A binder for this site on the DUF177 domain-containing protein from Actinomycetota had to meet three kinds of chemistry at once: a helix bearing arginine and lysine, strands offering greasy isoleucines, and loops with polar backbone groups. Covering the nonpolar surface risked cutting the neighboring polar groups off from water without giving them new partners.

Target sequence: MSSKHSFIIGITRLRKDPGSVMSFELSGTITDLKVVSSYVKDDQIIEVSGVAESVHGGILISGEVSTKWEGECRRCLNPTFGIMRIPVRELYERAGPESELSSQDDTYSYSGAIIDLQEMVKDQVLLELPLAPLCKDDCRGLCVNCGADLNLGPCECEDAAIDPRWAGLDILADKDR

Starting binder, a 73-residue minibinder: MSEEEEMERLVREFREKYPPNYGQLANVVLEGFKELDDEAVEEALALMKESDKELRELAEKLAEIYERRKRRQ

This is the structural model for those sequences.
Amino acid sequence: MSSKHSFIIGITRLRKDPGSVMSFELSGTITDLKVVSSYVKDDQIIEVSGVAESVHGGILISGEVSTKWEGECRRCLNPTFGIMRIPVRELYERAGPESELSSQDDTYSYSGAIIDLQEMVKDQVLLELPLAPLCKDDCRGLCVNCGADLNLGPCECEDAAIDPRWAGLDILADKDR
Amino acid sequence: MSEEEEMERLVREFREKYPPNYGQLANVVLEGFKELDDEAVEEALALMKESDKELRELAEKLAEIYERRKRRQ
Repeated sequence: MSSKHSFIIGITRLRKDPGSVMSFELSGTITDLKVVSSYVKDDQIIEVSGVAESVHGGILISGEVSTKWEGECRRCLNPTFGIMRIPVRELYERAGPESELSSQDDTYSYSGAIIDLQEMVKDQVLLELPLAPLCKDDCRGLCVNCGADLNLGPCECEDAAIDPRWAGLDILADKDR
Repeated sequence: MSEEEEMERLVREFREKYPPNYGQLANVVLEGFKELDDEAVEEALALMKESDKELRELAEKLAEIYERRKRRQ
């Protein structure tokens, strides 16, 4: 099943009726949605829902992009998962011979009776993906010596490296040799 | 059966076989046809003809219905 055109809406009636609105619900996939330590899987469904409104200057898309993301905890490296729900409000301007004059990157464009939301969805997901996610707010991470997951309990490295015989005397150990 | 009803049946049957968004271009053709928006019909058919085999085959059927109405103008 192709994901091409999964995020299109038809605006035939919106173009005829200034000030009119239509609702939409779309779902599909987008590949290569990733940042350093998190991503949306290529087969993960992304849902886009909202309202398209015919306004002066174009079509205003207001709604929500939602999906699931995966990544690695920045402290313990365990797999980490989350849900994102991104409110969106974007104006799509009609492209034409003057499209070369719209060097403004703050708008999207369409031509004809179809608006393809895919690039807007991709942009929003990439902006929302966490660069350094945590599995939980108080993640204890990994021991720097042995790599043990400290969320499962203390490791023995601190006891072995800082034996009780040395913990109170560590400032003197090297000097008294 | 009118061309509009014929097209609506084809689009409905296609959408029952596939996930909801897979037939969205066909919906654009149907809505454009109903609204006498030749630009919308032709734009959506062109995109369908560049797509998967199933969408191309549907586009051929919808285009035949569209052209029949155009010839009677």

All the complexes here were modeled, so every binding outcome is a prediction rather than a measurement. Each round made its changes on the parent, the best design up to that point.

## Round 1: positions 19 and 21

P19→A + N21→S left computed binding essentially unchanged. The binder's loop residue P19 had rested against target M1, which alanine only grazed. At the start of helix 2, N21 had hydrogen-bonded to the backbone of target S6 and S27 and touched L26, whereas serine simply lay against S6. Those hydrogen bonds appeared dispensable. The parent was kept.

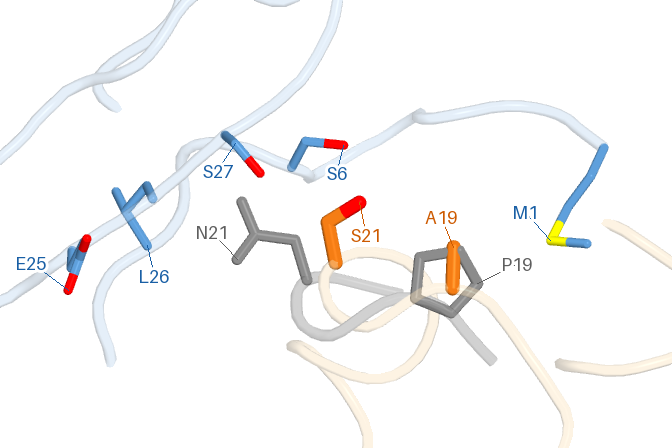
P19→A + N21→S near target M1, S6, L26 and S27, with old side chains gray, new ones orange and target residues blue. Dashes in these pictures mark polar contacts in a single prediction; the description keeps to bonds found in a majority of the models.

## Round 2: position 18

With Y18→M, predicted affinity stayed about level. Neither side chain at this loop position held a lasting contact with the target. Nearby, binder N21 rearranged its hydrogen bonding with target S6 and stopped leaning on L26 and S27, at no apparent cost. The change was dropped.

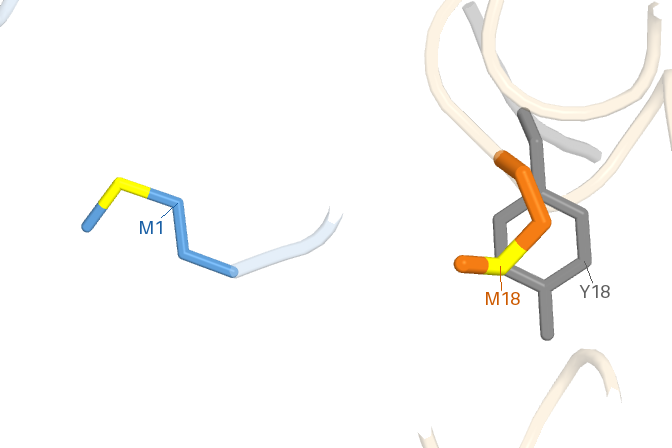
Y18→M, shown with target M1.

## Round 3: positions 25 and 37

L25→G + D37→S gave a far poorer predicted binder. In the parent, L25 of helix 2 covered target H5 and I8, while loop residue D37 touched target T12 and formed a salt bridge with R15. Glycine removes a nonpolar side chain and tends to weaken helices, and serine lacks the charge. The variant could not be docked reliably, and either change could have been responsible. The parent stood.

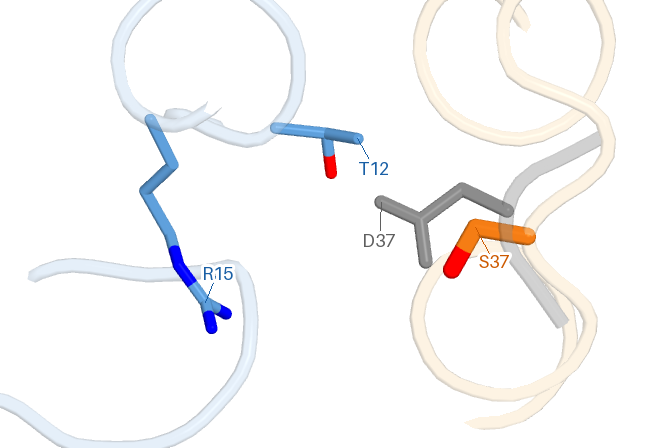
D37→S beside target T12 and R15.

## Round 4: positions 21 and 28

Computed binding went up with N21→D + V28→I, both in helix 2. V28 had contacted target G10 and I114, and isoleucine, one carbon larger, also reached I8 and I9. D21 hydrogen-bonded to target S6 but gave up the contacts with L26 and S27. Fuller coverage of the nonpolar strands was a plausible explanation, although neither change was tested alone. This variant became the parent.

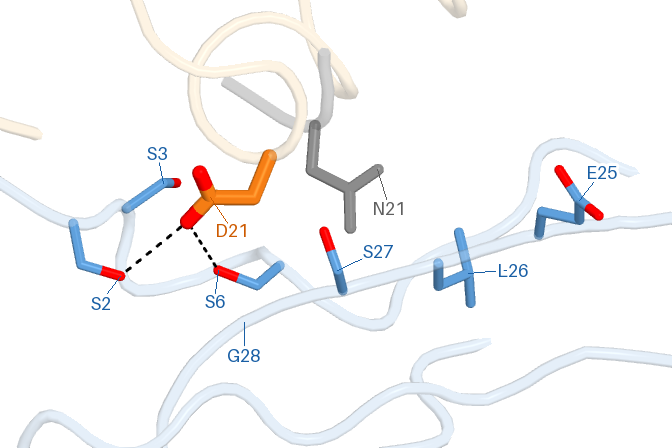
N21→D among target S6, L26, S27 and G28.

## Round 5: positions 35 and 44

Predicted affinity was much lower after E35→L + A44→F. Leucine, late in helix 2, lay against target T12, R13 and K16 but lost the glutamate's salt bridge and backbone hydrogen bond with K16. In helix 3, A44 had only brushed target I114, whereas phenylalanine pressed against both A113 and I114. Binder I28 also lost target I8 and I114, suggesting that the ring displaced helix 2, though the lost charge could also have mattered. Both changes were discarded.

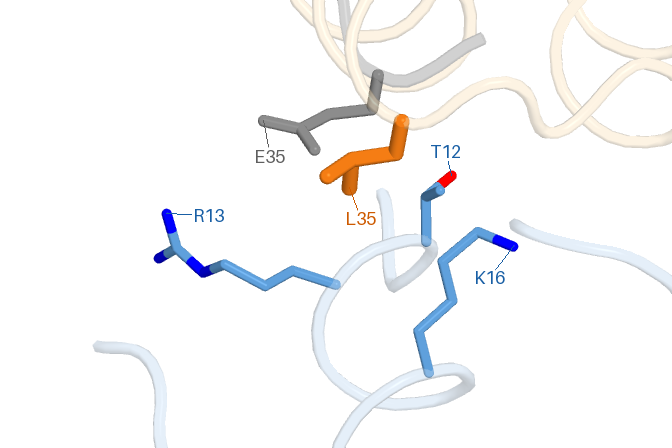
E35→L facing target T12, R13 and K16.

## Round 6: positions 44 and 52

A44→G + D52→W was on a par with the parent by the score. Glycine, like alanine, had minimal contact with target I114. Tryptophan, in the loop after helix 3, settled against target M1, while binder Y22 lost target S2. Chain ends are often mobile, which may be why covering M1 brought no net gain. The parent remained.

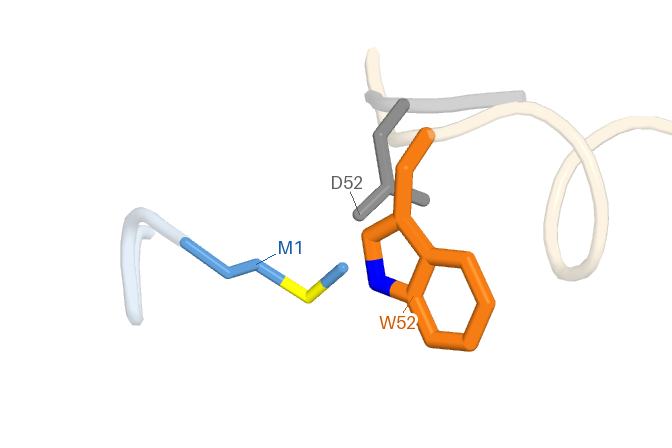
D52→W next to target M1.

## Round 7: position 43

E43→Q made a better predicted binder. In helix 3, E43 had lain against target G112 and I114 and hydrogen-bonded to the backbone of A113. Glutamine preserved all of this and added a hydrogen bond to the backbone of S111. Its amide can donate as well as accept hydrogen bonds, and is easier to bury than a carboxylate, which probably suited this loop. Q43 was carried forward.

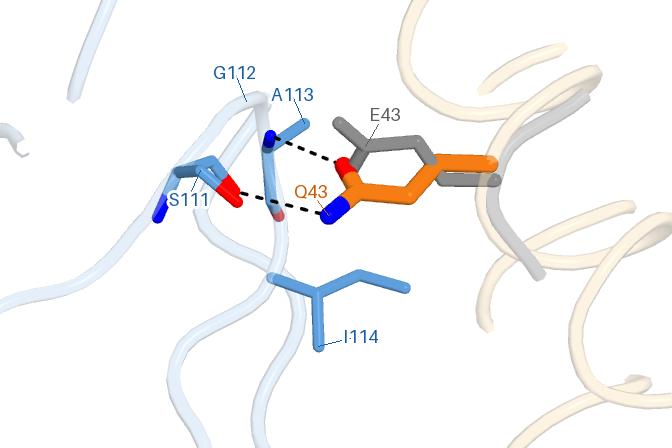
E43→Q against target S111, G112, A113 and I114.

## Round 8: positions 31 and 37

Computed binding fell sharply with E31→G + D37→R. In the parent, E31 of helix 2 paired with target R13, and D37 paired with target R15 while hydrogen-bonding to T12. The variant lacked both acids and brought a positive charge to an already positive surface. Repulsion was a reasonable suspect, but no dependable complex emerged to show it. Neither change was kept.

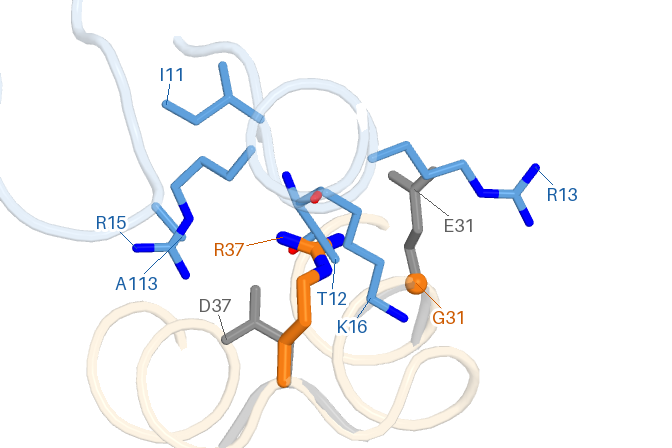
E31→G + D37→R, with the variant laid onto the parent's pose near target T12, R13, R15 and K16.

## Round 9: positions 35 and 43

E35→D + Q43→R was far inferior by the score. The shorter aspartate kept the salt bridge to target R13 but lost the one to K16. Arginine at 43 still touched target I114, yet gave up G112 and the backbone hydrogen bonds to S111 and A113. Losing that fit to the loop may have been the larger cost, though the pairing left this open. The parent was retained.

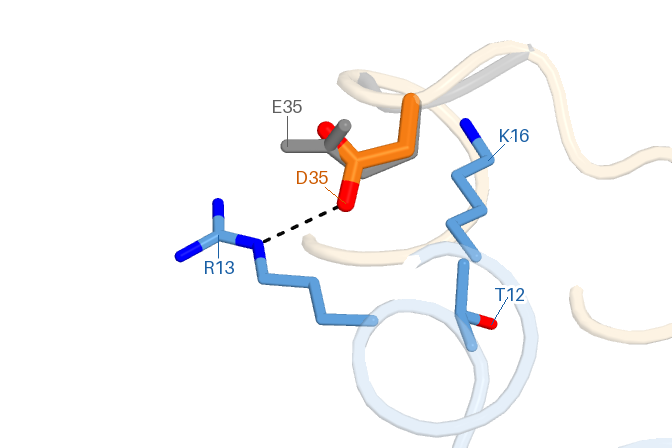
E35→D with target T12, R13 and K16.

## Round 10: positions 31 and 44

E31→M + A44→V made no real difference to predicted affinity. Methionine lay along target R13 in place of the salt bridge, and valine still only skimmed target I114. Binder Q24 and I28 slipped off target I8 and I114, respectively. Arginine has a nonpolar stem, so contact with it may have made up for the lost charge pair. The parent stayed.

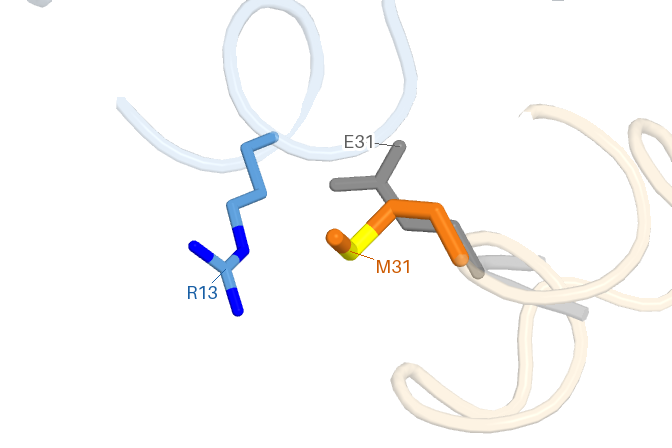
E31→M alongside target R13.

## Round 11: position 44

A44→Y produced a much poorer predicted binder. Where alanine had hardly met the target, tyrosine contacted G10, A113 and I114 and hydrogen-bonded to T12 and the backbone of I11 and A113. However, binder D21 let go of target S6, and binder Q24 of target I8. The ring probably acted as a wedge, making local contacts at the expense of the wider fit, as phenylalanine may have done. The change was rejected.

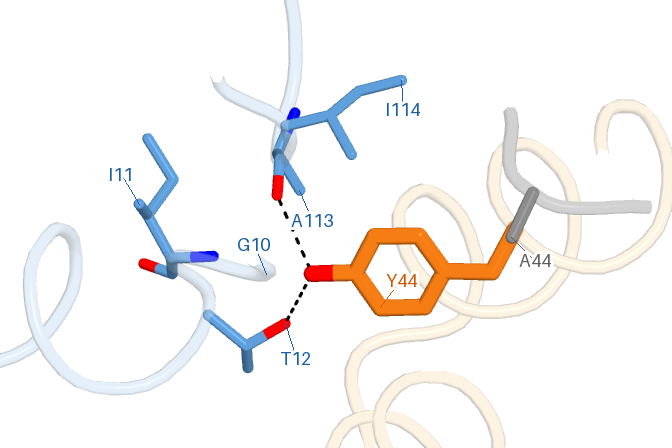
A44→Y amid target G10, I11, T12, A113 and I114.

## Round 12: positions 21 and 24

Predicted affinity was higher with D21→M + Q24→N, both early in helix 2. Methionine traded the aspartate's hydrogen bond with target S6 for contact with G28. Asparagine stayed against target I8, but its shorter side chain hydrogen-bonded to the backbone of S6 instead of that of I8. S6 thus kept a polar partner while position 21 gained a nonpolar contact. The credit could not be divided, and both changes entered the parent.

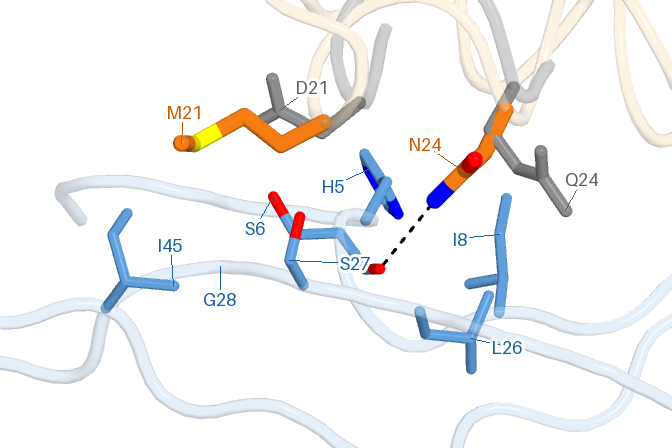
D21→M + Q24→N near target S6, I8 and G28.

## Round 13: positions 39 and 51

With E39→I + S51→I, computed binding went down steeply. E39 in helix 3 had formed a salt bridge with target R15 and touched G112, while loop residue S51 had scarcely reached target H5. The variant's placement was too uncertain to interpret. Loss of the charge pair seemed the likelier cause, although added bulk at 51 was not excluded. The parent was unchanged.

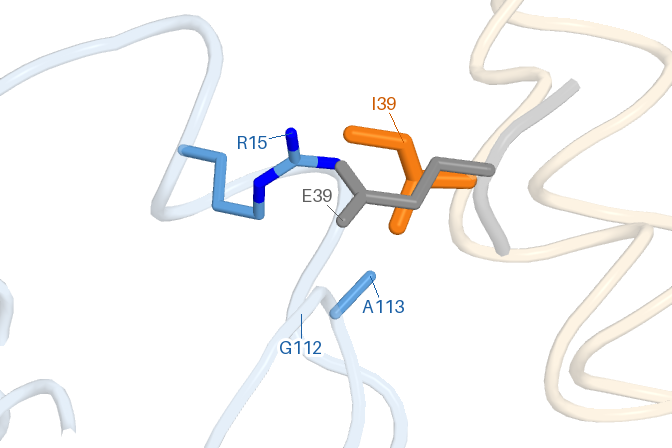
E39→I by target R15, G112 and A113.

## Round 14: position 35

E35→M was neither superior nor inferior by the score. Methionine gave up the salt bridges to target R13 and K16 and the backbone hydrogen bond to K16, but lay against both residues and T12. Binder N24 gained a hydrogen bond to the backbone of target H5. A long, flexible side chain could apparently stand in for the acid, which made F44 the stronger suspect in round 5. E35 was kept.

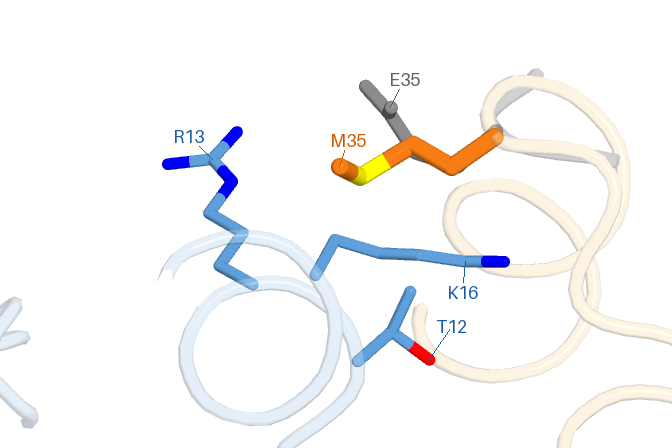
E35→M across target T12, R13 and K16.

## Round 15: positions 39 and 43

E39→A + Q43→F yielded a far poorer predicted binder. Alanine lost target R15 and G112. Phenylalanine touched only target I114, its ring unable to replace the amide's hydrogen bonds to S111 and A113. Binder N24 and L25 also stopped nestling against target I8. Both changes removed polar interactions, so neither could be singled out, and the parent stood.

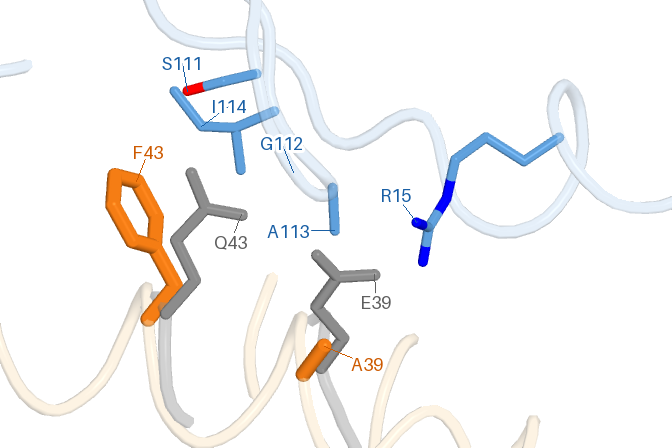
E39→A + Q43→F near target R15, S111, G112, A113 and I114.

## Round 16: position 28

Predicted affinity was lower with I28→L. Leucine kept the isoleucine's contacts with target I8, G10 and I114 and added I9, so the contacts did not explain the decline. The two side chains are isomers, and branching closer to the backbone may have fitted the strands more snugly. I28 stayed.

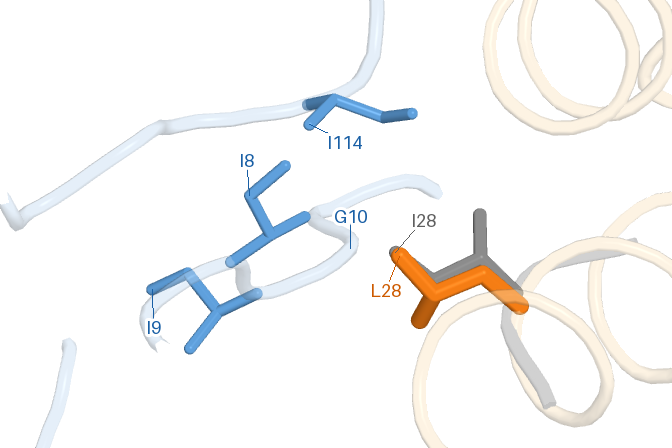
I28→L over target I8, I9, G10 and I114.

## Round 17: position 37

D37→I sent computed binding down by a wide margin. Isoleucine still touched target T12 but could neither hydrogen-bond to it nor pair with R15. Binder E31 also lost its salt bridge with target R13, and binder E35 lost T12 and its backbone hydrogen bond to K16. The aspartate therefore seemed to hold this whole stretch against the target's helix, consistent with rounds 3 and 8. The change was not adopted.

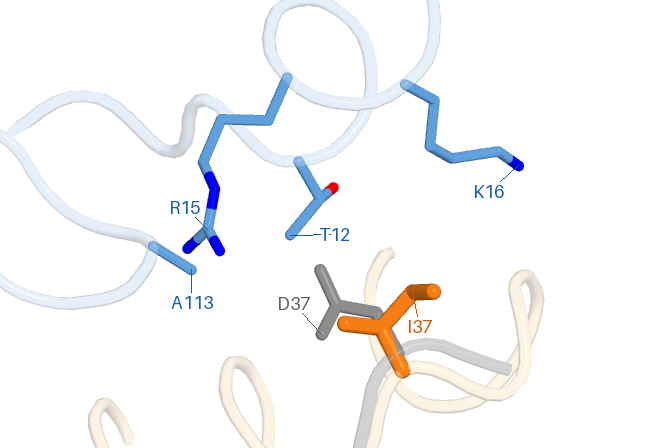
D37→I near target T12, R15 and K16.

## What the target asks of a binder

The best design came from round 12 and carried N21→M + Q24→N + V28→I + E43→Q relative to the start. It was a far better predicted binder than the starting design, with a confidently modeled interface.

Final sequence: MSEEEEMERLVREFREKYPPMYGNLANIVLEGFKELDDEAVEQALALMKESDKELRELAEKLAEIYERRKRRQ

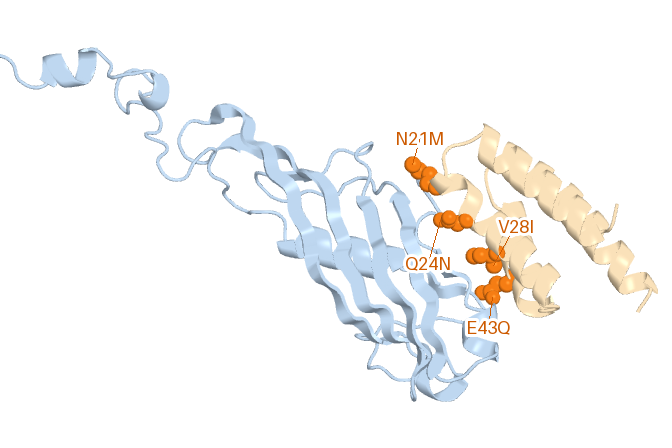
The final complex, with the target pale blue, the binder pale orange and the side chains that differ from the start as orange spheres.

The predictions favored a nonpolar center flanked by well-placed polar groups. At the center, binder L25 and I28 covered target H5, I8, G10 and I114, with isoleucine preferred over leucine at 28, while binder L47 also rested on H5. On the flanks, neutral amides met the target's backbone: Q43 at S111 and A113, and N24, introduced together with M21, at S6.

Against the basic helix, the predictions favored acids facing target R15. The case was clearest for binder D37, and suggestive for E39, which was only ever changed alongside another residue. The acids at binder positions 31 and 35 appeared less essential, since methionine was tolerated at each.

The predictions argued against aromatic bulk at binder position 44, where alanine, glycine and valine were accommodated, and against removing the aspartate at 37. More tentatively, they disfavored glycine at 25 and arginine or phenylalanine at 43. Extra contacts were no benefit in themselves when the rest of the interface had to shift to make room for them.